# Designing a Minibinder Against a SnoaL-like Domain-Containing Protein

The target is a bacterial SnoaL-like domain-containing protein.

Target sequence: MQKNDNATQVINQMFKAFKTGNTSELLKTISEDSLWIYKGPEELPYTGEYKGKKGVESFITGISAYVEVLDFQIFKIVSDGETVFVSGLEKQRIKSNDKILEQKWVQIYTVKDGLITSMEEFADTAYALELFQSKAQHS

Starting binder sequence: DAEKYRQIFELAKKFRELRKEMNSKNPDEKKMKKILKESRRMVEEIPLTKKEYRILKFIVKNYTEEVEEIEEAQQ

In silico complex, binder last:
Amino acid sequence: MQKNDNATQVINQMFKAFKTGNTSELLKTISEDSLWIYKGPEELPYTGEYKGKKGVESFITGISAYVEVLDFQIFKIVSDGETVFVSGLEKQRIKSNDKILEQKWVQIYTVKDGLITSMEEFADTAYALELFQSKAQHS
Amino acid sequence: DAEKYRQIFELAKKFRELRKEMNSKNPDEKKMKKILKESRRMVEEIPLTKKEYRILKFIVKNYTEEVEEIEEAQQ
């Protein structure tokens, strides 16, 4: 029997809010001192650490300034105690050069007392950077 | 256009600099305020669409509030 089914429920609640664009409900799943990290080179516009509810909100909102999200799929959610692993796929049009970035990602969450206290995201950031730095095909 | 998005990416670098300072052990209020001032100026100067402007202005507003909270905590 899994020890912490509640952590998975919090993550599912967060993703439901994300998919429906309900930022207020999403932020209710986030602790006041949470830390969300996108690991990658500084040349990617969304790389870095985002603290607290406002940080998470800025991360999520800022994505649409850099890319158009074309697809977002969750493949698996697996928990071990307070830690929840999520794998999925994203497909994005990079607004600066119209390149299509399609990649798998992994997110690692920590959930304490019913709230997300951390998230780290890993993806093929070398590939992402290559596409972001590509020149547009034609003028 | 490519130049507009290059300027937006430069603004993203300013936001990253600000996040690094806000998350440091002893955030420098003068440095944070300088980055915010430059960010606000860039949002007004880049030829943004209405949608882009609302997004970037909202992000600058969130960072402004976060810096204010840090300033209050350091008093």
């Amino acid at each position: 029997m899994q020890k912490n089914d509640n952590a998975t429920q919090v993550i599912n609640q967060m993703f439901k809010a994300f998919k429906t664009g309900n930022t207020s409900e999403l932020l209710k799943t986030i602790s006041e001192d949470s830390l969300w990290i996108y690991k990658g080179p500084e040349e990617l516009p969304y790389t870095g650490e985002y603290k607290g509810k406002k940080g998470v909100e800025s991360f999520i909102t800022g994505i649409s300034a850099y890319v158009e999200v074309l697809d977002f799929q969750i493949f698996k959610i697996v928990s071990d105690g307070e830690t929840v692993f999520v794998s999925g796929l994203e497909k994005q049009r990079i607004k600066s050069n119209d390149k299509i970035l399609e990649q798998k990602w992994v997110q690692i969450y920590t959930v304490k007392d019913g709230l997300i206290t951390s998230m780290e995201e890993f993806a093929d950031t070398a590939y992402a950077l290559e596409l972001f730095q590509s020149k547009a095909q034609h003028s | 256009d490519a130049e507009k998005y290059r300027q937006i990416f430069e603004l993203a670098k300013k936001f990253r600099e600000l996040r690094k300072e806000m998350n440091s052990k002893n955030p420098d209020e003068k440095k944070m305020k300088k980055i915010l001032k430059e960010s606000r100026r860039m949002v007004e100067e880049i030829p943004l669409t209405k949608k882009e402007y609302r997004i970037l202005k909202f992000i600058v507003k969130n960072y402004t509030e976060e810096v204010e909270e840090i300033e209050e905590a350091q008093q």

Every structure and every binding effect described here is computed, not measured in a laboratory.

## 1. Trial 1

The first mutant carries a single substitution in helix 1 of the binder, phenylalanine 9 to methionine. It is predicted to be neutral, and the starting design remains the best design so far. Phe9 lies against target residues Pro45, Tyr66, Ser96 and Phe132. Met9 keeps Pro45 and Phe132 but gives up Tyr66 and Ser96. Methionine is also large and nonpolar, which may be why the lost contacts cost so little.

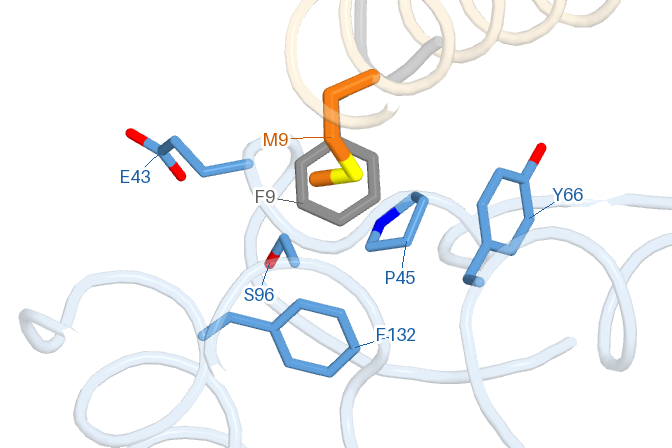
Close-up of phenylalanine 9 to methionine, with the old side chain in gray, the new one in orange, and target residues Glu43, Pro45, Tyr66, Ser96 and Phe132 in blue. These views use one predicted model apiece and draw its polar contacts as dashes; the text follows the consensus of the predictions, so the two can differ.

## 2. Trial 2

This mutant repeats phenylalanine 9 to methionine and adds three substitutions in helix 3: isoleucine 59 to leucine, glutamate 66 to methionine and glutamate 72 to arginine. It ranks far higher than the starting design and becomes the best design so far, so all of its substitutions are carried forward. Ile59 only grazes target Ser58 and Gly62, whereas Leu59 sits firmly against them and Thr61. Met66 keeps the contact of Glu66 with target Lys54 and adds Gly55. Residue 72 has no steady target contact before or after. Since the change at 9 is neutral alone, the gain probably needs the helix 3 substitutions, though nothing separates them.

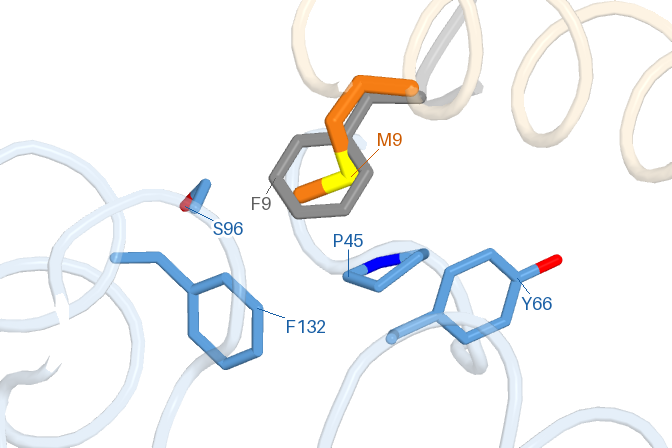
Close-up of phenylalanine 9 to methionine, with target residues Pro45, Tyr66, Ser96 and Phe132.

## 3. Trial 3

Three substitutions fall in helix 1, phenylalanine 15 to tyrosine, arginine 16 to histidine and lysine 20 to arginine, and one in helix 3, leucine 59 to glutamate. Together they are predicted to impair binding severely, and the best design so far stands. Position 15 makes only a marginal contact with target Tyr66 either way, and Arg20 preserves the salt bridge of Lys20 with target Glu42. His16 exchanges a hydrogen bond to the backbone of Glu42 for one to the backbone of Thr47. Glu59 keeps Gly62 but loses Ser58 and Thr61. A charge replacing a nonpolar side chain at 59 is a plausible cause, but the change at 16 could contribute too.

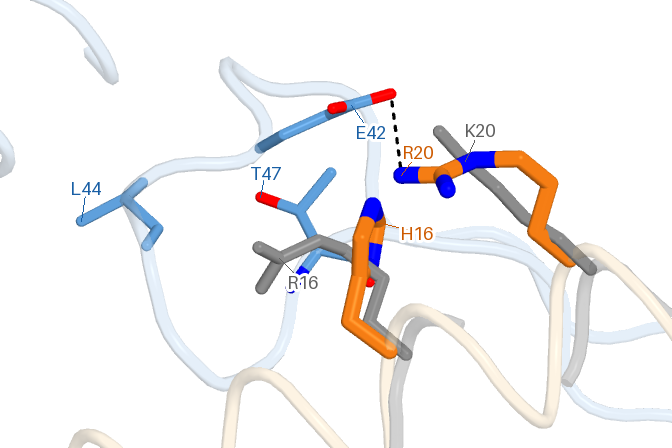
Close-up of arginine 16 to histidine and lysine 20 to arginine, with target residues Glu42, Leu44 and Thr47.

## 4. Trial 4

Here the substitutions are methionine 9 to glycine and asparagine 23 to glutamate in helix 1, with isoleucine 55 to phenylalanine and leucine 59 to valine in helix 3. The mutant ranks far lower, and none of them is kept. Before the change, Met9 touches target Pro45 and Phe132, Asn23 hydrogen-bonds to the backbone of Glu49 and contacts Lys51, Ile55 rests on Ser64 and Ala65, and Leu59 covers Ser58, Thr61 and Gly62. The model cannot place this mutant reliably, so its new contacts are unknown. Glycine leaves no side chain to fill the space at 9, which may be part of the problem.

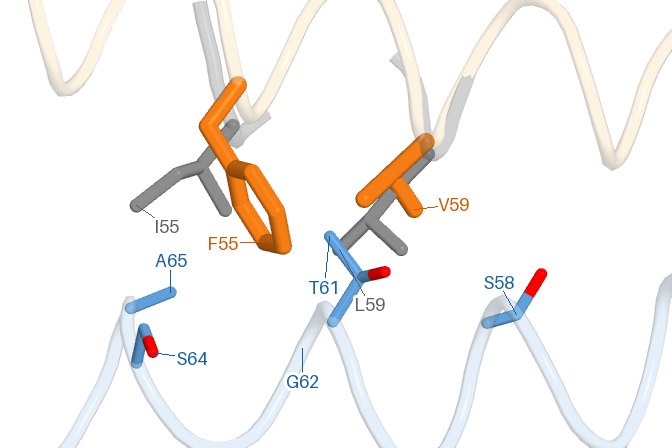
Close-up of isoleucine 55 to phenylalanine and leucine 59 to valine, laid onto the earlier design's pose, with target residues Ser58, Thr61, Gly62, Ser64 and Ala65.

## 5. Trial 5

The substitutions are alanine 12 to glycine, arginine 16 to valine and arginine 19 to alanine in helix 1, and asparagine 62 to glutamine in helix 3. The combination is predicted to be strongly deleterious, so the best design so far is unchanged. In that design, Ala12 sits against target Pro45 and Tyr66. Arg16 binds the backbone of Glu42, Arg19 hydrogen-bonds to the backbone of Thr47 and to Tyr50, and Asn62 hydrogen-bonds to Glu57 and Ser58. No dependable pose emerges for the mutant. Valine and alanine cannot form side-chain hydrogen bonds, a likely handicap at 16 and 19.

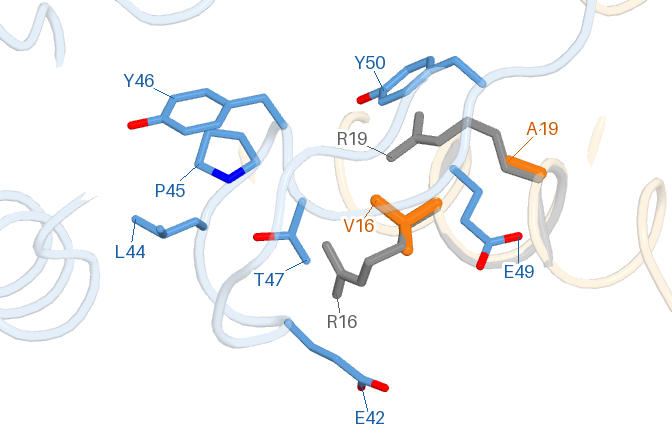
Close-up of arginine 19 to alanine and arginine 16 to valine, laid onto the earlier design's pose, with target residues Glu42, Leu44, Pro45, Tyr46, Thr47, Glu49 and Tyr50.

## 6. Trial 6

Helix 1 receives methionine 9 to leucine and arginine 16 to leucine; helix 3 receives phenylalanine 58 to methionine and asparagine 62 to aspartate. The mutant ranks far below the best design so far, which is retained. Phe58 normally lies on target Glu57 and Thr61, while Asn62 hydrogen-bonds to Glu57 and Ser58. Again the predicted placement is too uncertain to read. Leucine at 16 removes the positive charge beside target Glu42, and aspartate at 62 puts a negative charge near Glu57; either could hurt.

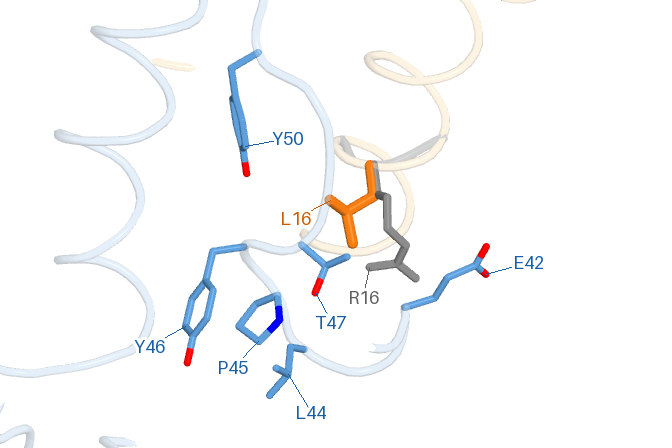
Close-up of arginine 16 to leucine, laid onto the earlier design's pose, with target residues Glu42, Leu44, Pro45, Tyr46, Thr47 and Tyr50.

## 7. Trial 7

This mutant combines isoleucine 8 to methionine, arginine 16 to tyrosine and arginine 19 to methionine in helix 1 with phenylalanine 58 to glutamate in helix 3. It is predicted to impair binding by a wide margin, and nothing is carried forward. Ile8 rests on target Tyr66, and the roles of Arg16, Arg19 and Phe58 are as described above. The mutant's own contacts cannot be trusted. Glutamate at 58 would sit close to target Glu57, so repulsion between like charges is one possible reason among several.

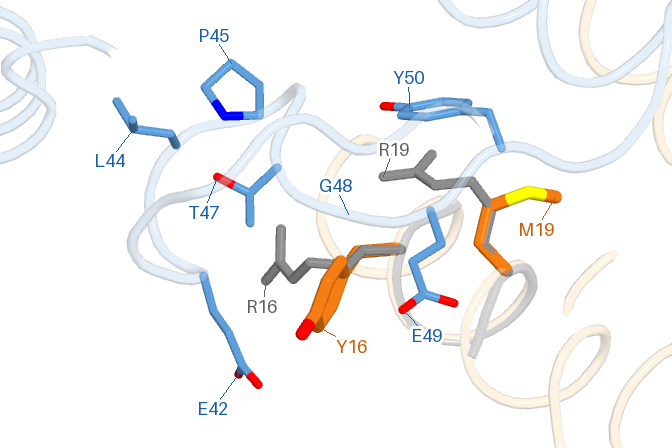
Close-up of arginine 19 to methionine and arginine 16 to tyrosine, laid onto the earlier design's pose, with target residues Glu42, Leu44, Pro45, Thr47, Gly48, Glu49 and Tyr50.

## 8. Trial 8

A single substitution, aspartate 28 to serine, falls in a loop of the binder. It is predicted to be beneficial, and the mutant becomes the best design so far, with Ser28 carried forward. Neither Asp28 nor Ser28 has a steady contact with the target, so the contacts do not explain the gain.

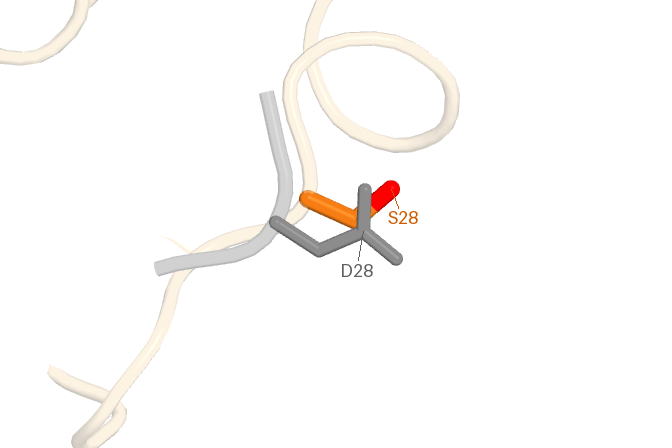
Close-up of aspartate 28 to serine, where no target residue is close enough to be drawn.

## 9. Trial 9

The only substitution is arginine 19 to lysine, in helix 1. The mutant ranks far lower, so Arg19 stays. Arginine here hydrogen-bonds to the backbone of target Pro45 and Thr47 as well as to Tyr50. Lysine keeps the positive charge and the Tyr50 contacts but loses the backbone hydrogen bonds. This mutant isolates the position, and it suggests that charge alone is not enough: arginine has more hydrogen-bonding groups to offer.

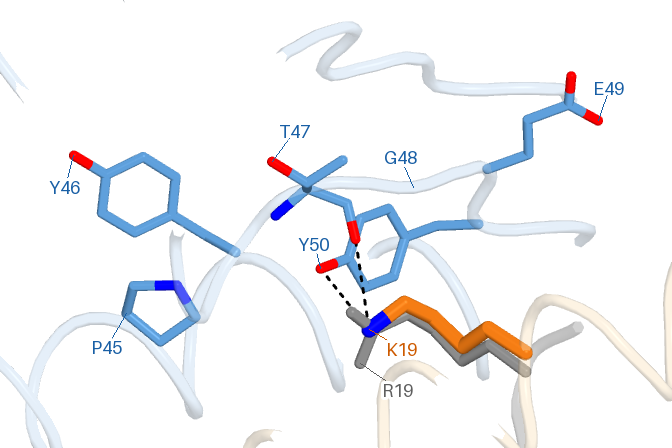
Close-up of arginine 19 to lysine, with target residues Pro45, Tyr46, Thr47, Gly48, Glu49 and Tyr50.

## 10. Trial 10

Arginine 19 to histidine in helix 1 is paired with isoleucine 55 to valine in helix 3. The pair is predicted to be highly deleterious, leaving the best design so far as it was. Ile55 touches target Ser64 and Ala65. The mutant has no reliable pose, but histidine is shorter than arginine and probably cannot replace its hydrogen bonds. How much valine contributes is unresolved.

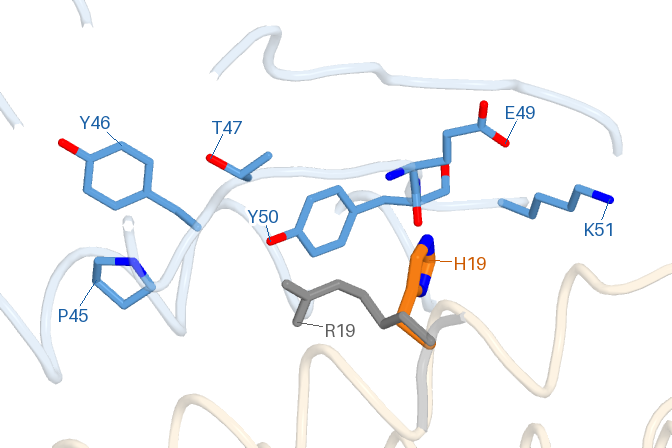
Close-up of arginine 19 to histidine, laid onto the earlier design's pose, with target residues Pro45, Tyr46, Thr47, Glu49, Tyr50 and Lys51.

## 11. Trial 11

Isoleucine 55 to leucine, in helix 3, is tested alone. The effect is predicted to be neutral, and isoleucine is kept. Leu55 holds on to target Ser64 and Ala65 and adds Thr61, while Leu59 loses Thr61 and Tyr63 loses Ser58. These gains and losses may offset each other, as might be expected when one nonpolar side chain replaces another of the same size.

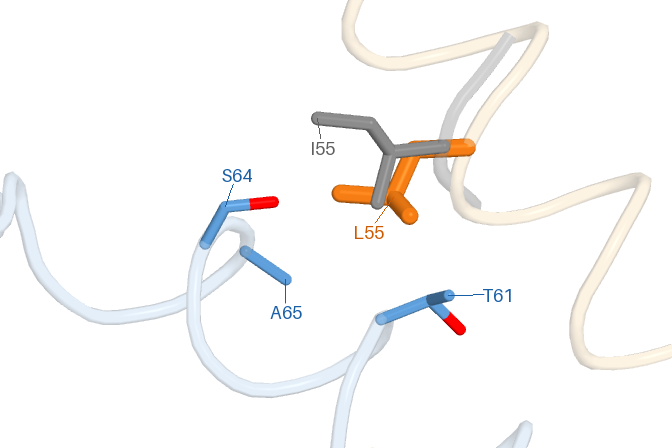
Close-up of isoleucine 55 to leucine, with target residues Thr61, Ser64 and Ala65.

## 12. Trial 12

Methionine 9 to aspartate in helix 1 joins isoleucine 55 to glutamine, tyrosine 63 to asparagine and glutamate 65 to glutamine in helix 3. This mutant ranks far lower and is set aside. Asp9 loses Met9's contacts with target Pro45, Tyr66 and Phe132. Gln55 hydrogen-bonds to Ser64, Asn63 only grazes Ser58, and Gln65 still touches Lys54 but without the salt bridge. A new hydrogen bond from Asn62 to the backbone of Lys54 does not compensate. A charged group in the nonpolar setting of position 9 is a likely contributor.

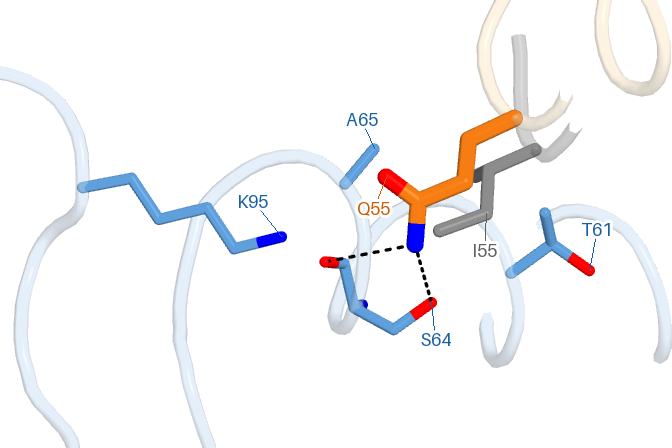
Close-up of isoleucine 55 to glutamine, with target residues Thr61, Ser64, Ala65 and Lys95.

## 13. Trial 13

The substitutions are alanine 2 to isoleucine and arginine 16 to phenylalanine in helix 1, and isoleucine 55 to serine and leucine 56 to valine in helix 3. Their combined effect is predicted to be severely deleterious, and the best design so far holds. Ala2 has no steady target contact and Leu56 only skims Ala65, so positions 16 and 55 are the stronger suspects. Without a trustworthy pose, the most that can be inferred is that phenylalanine cannot supply Arg16's hydrogen bonds to the backbone of target Glu42 and Leu44.

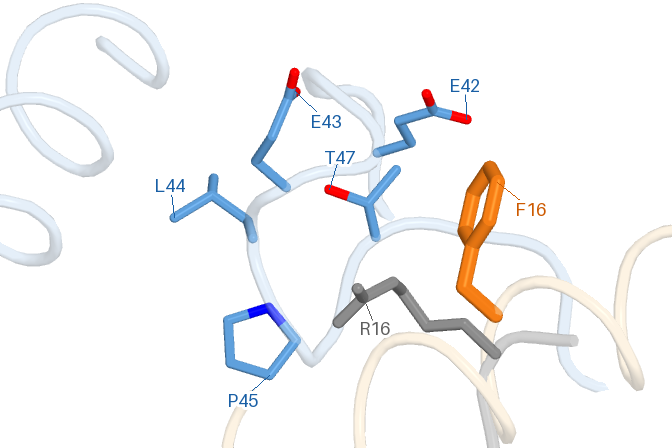
Close-up of arginine 16 to phenylalanine, with target residues Glu42, Glu43, Leu44, Pro45 and Thr47.

## 14. Trial 14

Isoleucine 8 to valine in helix 1 accompanies leucine 59 to valine in helix 3. The mutant is predicted to improve binding and becomes the best design so far, carrying both valines forward. Val8 still rests on target Tyr66, whereas Val59 keeps only Ser58. Elsewhere, Glu52 forms a salt bridge with Lys95, Arg19 gains a hydrogen bond to the backbone of Glu49, and Ile55 trades Ala65 for Thr61. Backbone hydrogen bonds from Arg16 to Leu44 and from Asn23 to Glu49 disappear. The new pairing of opposite charges may help, but the valines' separate effects are unknown.

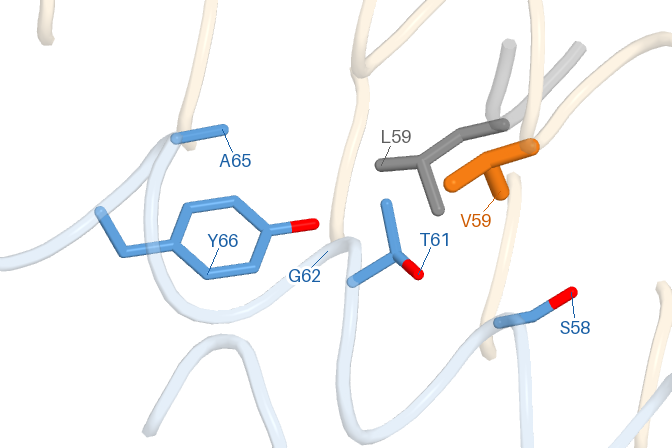
Close-up of leucine 59 to valine, with target residues Ser58, Thr61, Gly62, Ala65 and Tyr66.

## 15. Trial 15

Arginine 16 to valine in helix 1 is combined with phenylalanine 58 to tyrosine in helix 3. The mutant ranks far lower, and neither substitution is adopted. Arg16 hydrogen-bonds to the backbone of target Glu42, and Phe58 covers Glu57 and Thr61. The pose is unreliable. Tyrosine stays aromatic, so the loss of arginine's charge and hydrogen bonding is the easier explanation, though not a proven one.

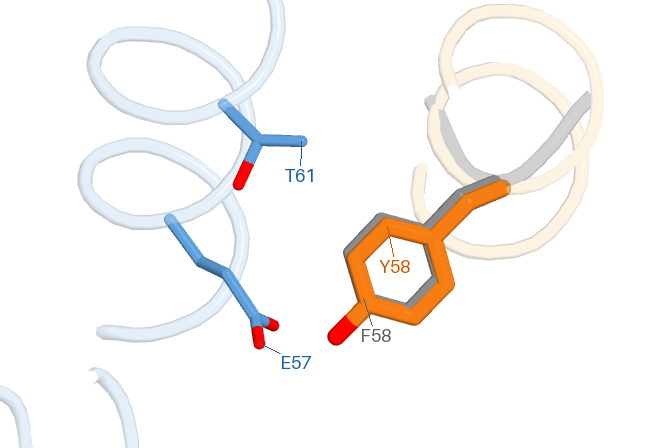
Close-up of phenylalanine 58 to tyrosine, laid onto the earlier design's pose, with target residues Glu57 and Thr61.

## 16. Trial 16

Tyrosine 5 to phenylalanine in helix 1 is made together with glutamate 65 to glycine in helix 3. Binding is predicted to be greatly impaired, and the best design so far remains in place. Tyr5 lies on target Lys95 and Ser96, while Glu65 forms a salt bridge with Lys54. No clear pose is available, but glycine certainly removes the negative charge that pairs with Lys54, a probable cost.

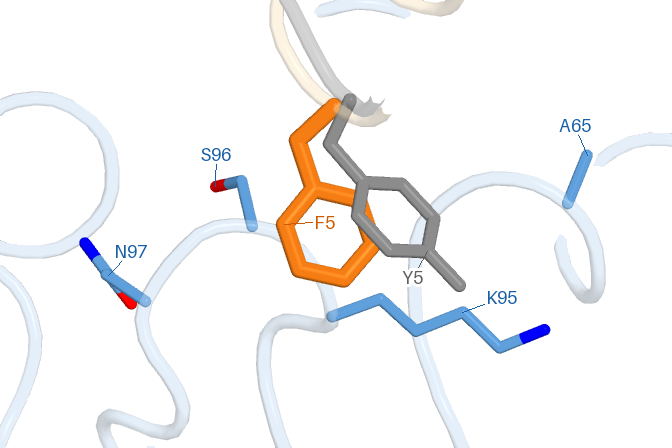
Close-up of tyrosine 5 to phenylalanine, laid onto the earlier design's pose, with target residues Ala65, Lys95, Ser96 and Asn97.

## 17. Trial 17

Arginine 19 to threonine in helix 1 and phenylalanine 58 to glutamine in helix 3 make up this mutant. It is predicted to be far worse than the best design so far, which is kept. Arg19 hydrogen-bonds to Tyr50 and to the backbone of target Thr47 and Glu49. The mutant's contacts are unclear, but threonine is much shorter and uncharged, so it probably cannot take over that role.

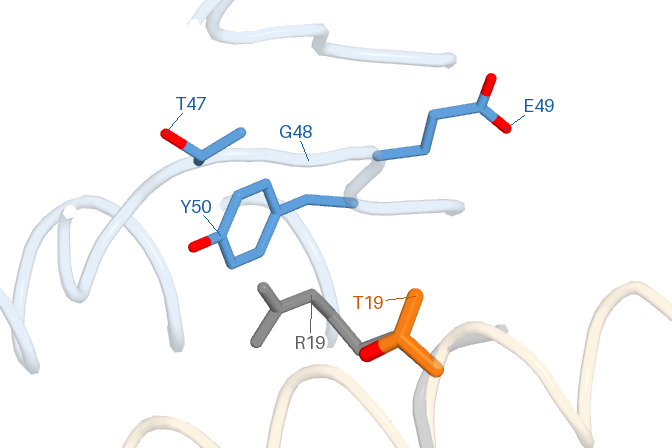
Close-up of arginine 19 to threonine, laid onto the earlier design's pose, with target residues Thr47, Gly48, Glu49 and Tyr50.

## 18. Trial 18

Tyrosine 5 to phenylalanine in helix 1 returns, now with leucine 56 to histidine, tyrosine 63 to glycine and glutamate 69 to alanine in helix 3. The mutant ranks far lower and is not carried forward. Leu56 touches target Ala65, Tyr63 touches Ser58, and Glu69 forms a salt bridge with Lys54. With no dependable pose, the blame cannot be divided, though losing the large side chain at 63 and the charge at 69 may both matter.

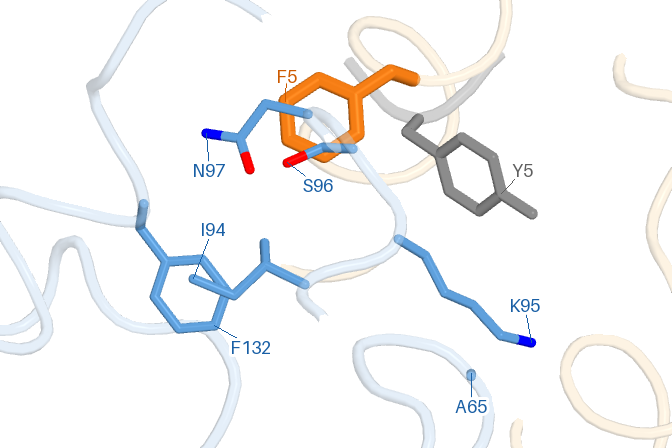
Close-up of tyrosine 5 to phenylalanine, laid onto the earlier design's pose, with target residues Ala65, Ile94, Lys95, Ser96, Asn97 and Phe132.

## The final design

The best design overall is the mutant from trial 14, which ranks far higher than the starting design. It carries Val8, Met9, Ser28, Val59, Met66 and Arg72.

Final binder sequence: DAEKYRQVMELAKKFRELRKEMNSKNPSEKKMKKILKESRRMVEEIPLTKKEYRILKFVVKNYTEMVEEIERAQQ

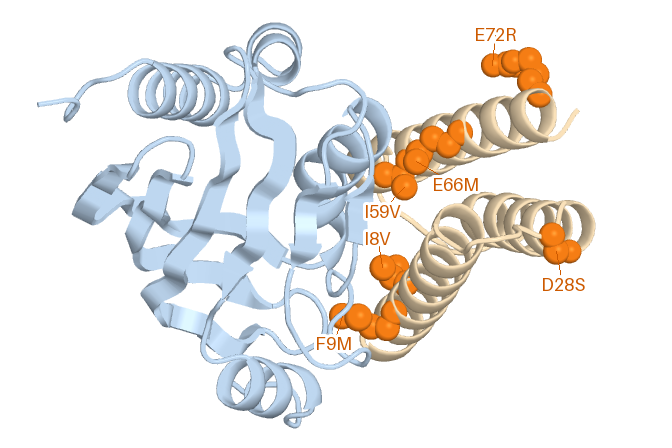
The whole final complex, with the target in pale blue, the binder in pale orange, and the side chains that differ from the start as orange spheres.

## What this target wants from a binder

The predictions favor a binder whose helix 1 and helix 3 share the work. The clearest lesson is arginine at position 19, facing target Tyr50 and the nearby backbone: even lysine, tested alone, ranks far lower. Arginine at 16, beside target Glu42, also looks important, since every mutant that replaces it ranks far lower, but always alongside other substitutions.

Nonpolar side chains suit the positions between these polar anchors. Position 9 accepts phenylalanine or methionine near target Pro45 and Phe132, and position 55 accepts isoleucine or leucine near Ser64. Valine works at 8 and 59 in the final design. Phenylalanine at 58 is best left alone, although its replacements are never tested singly.

Charge should complement the target: positive near Glu42, negative near Lys54, where Glu65 and Glu69 sit, and negative near Lys95, where Glu52 sits. The predictions advise against glycine or acidic residues at nonpolar contact positions, with the caution that these appear only in combinations. Finally, Ser28 shows that a substitution away from the interface can be predicted to help for reasons the contacts do not reveal.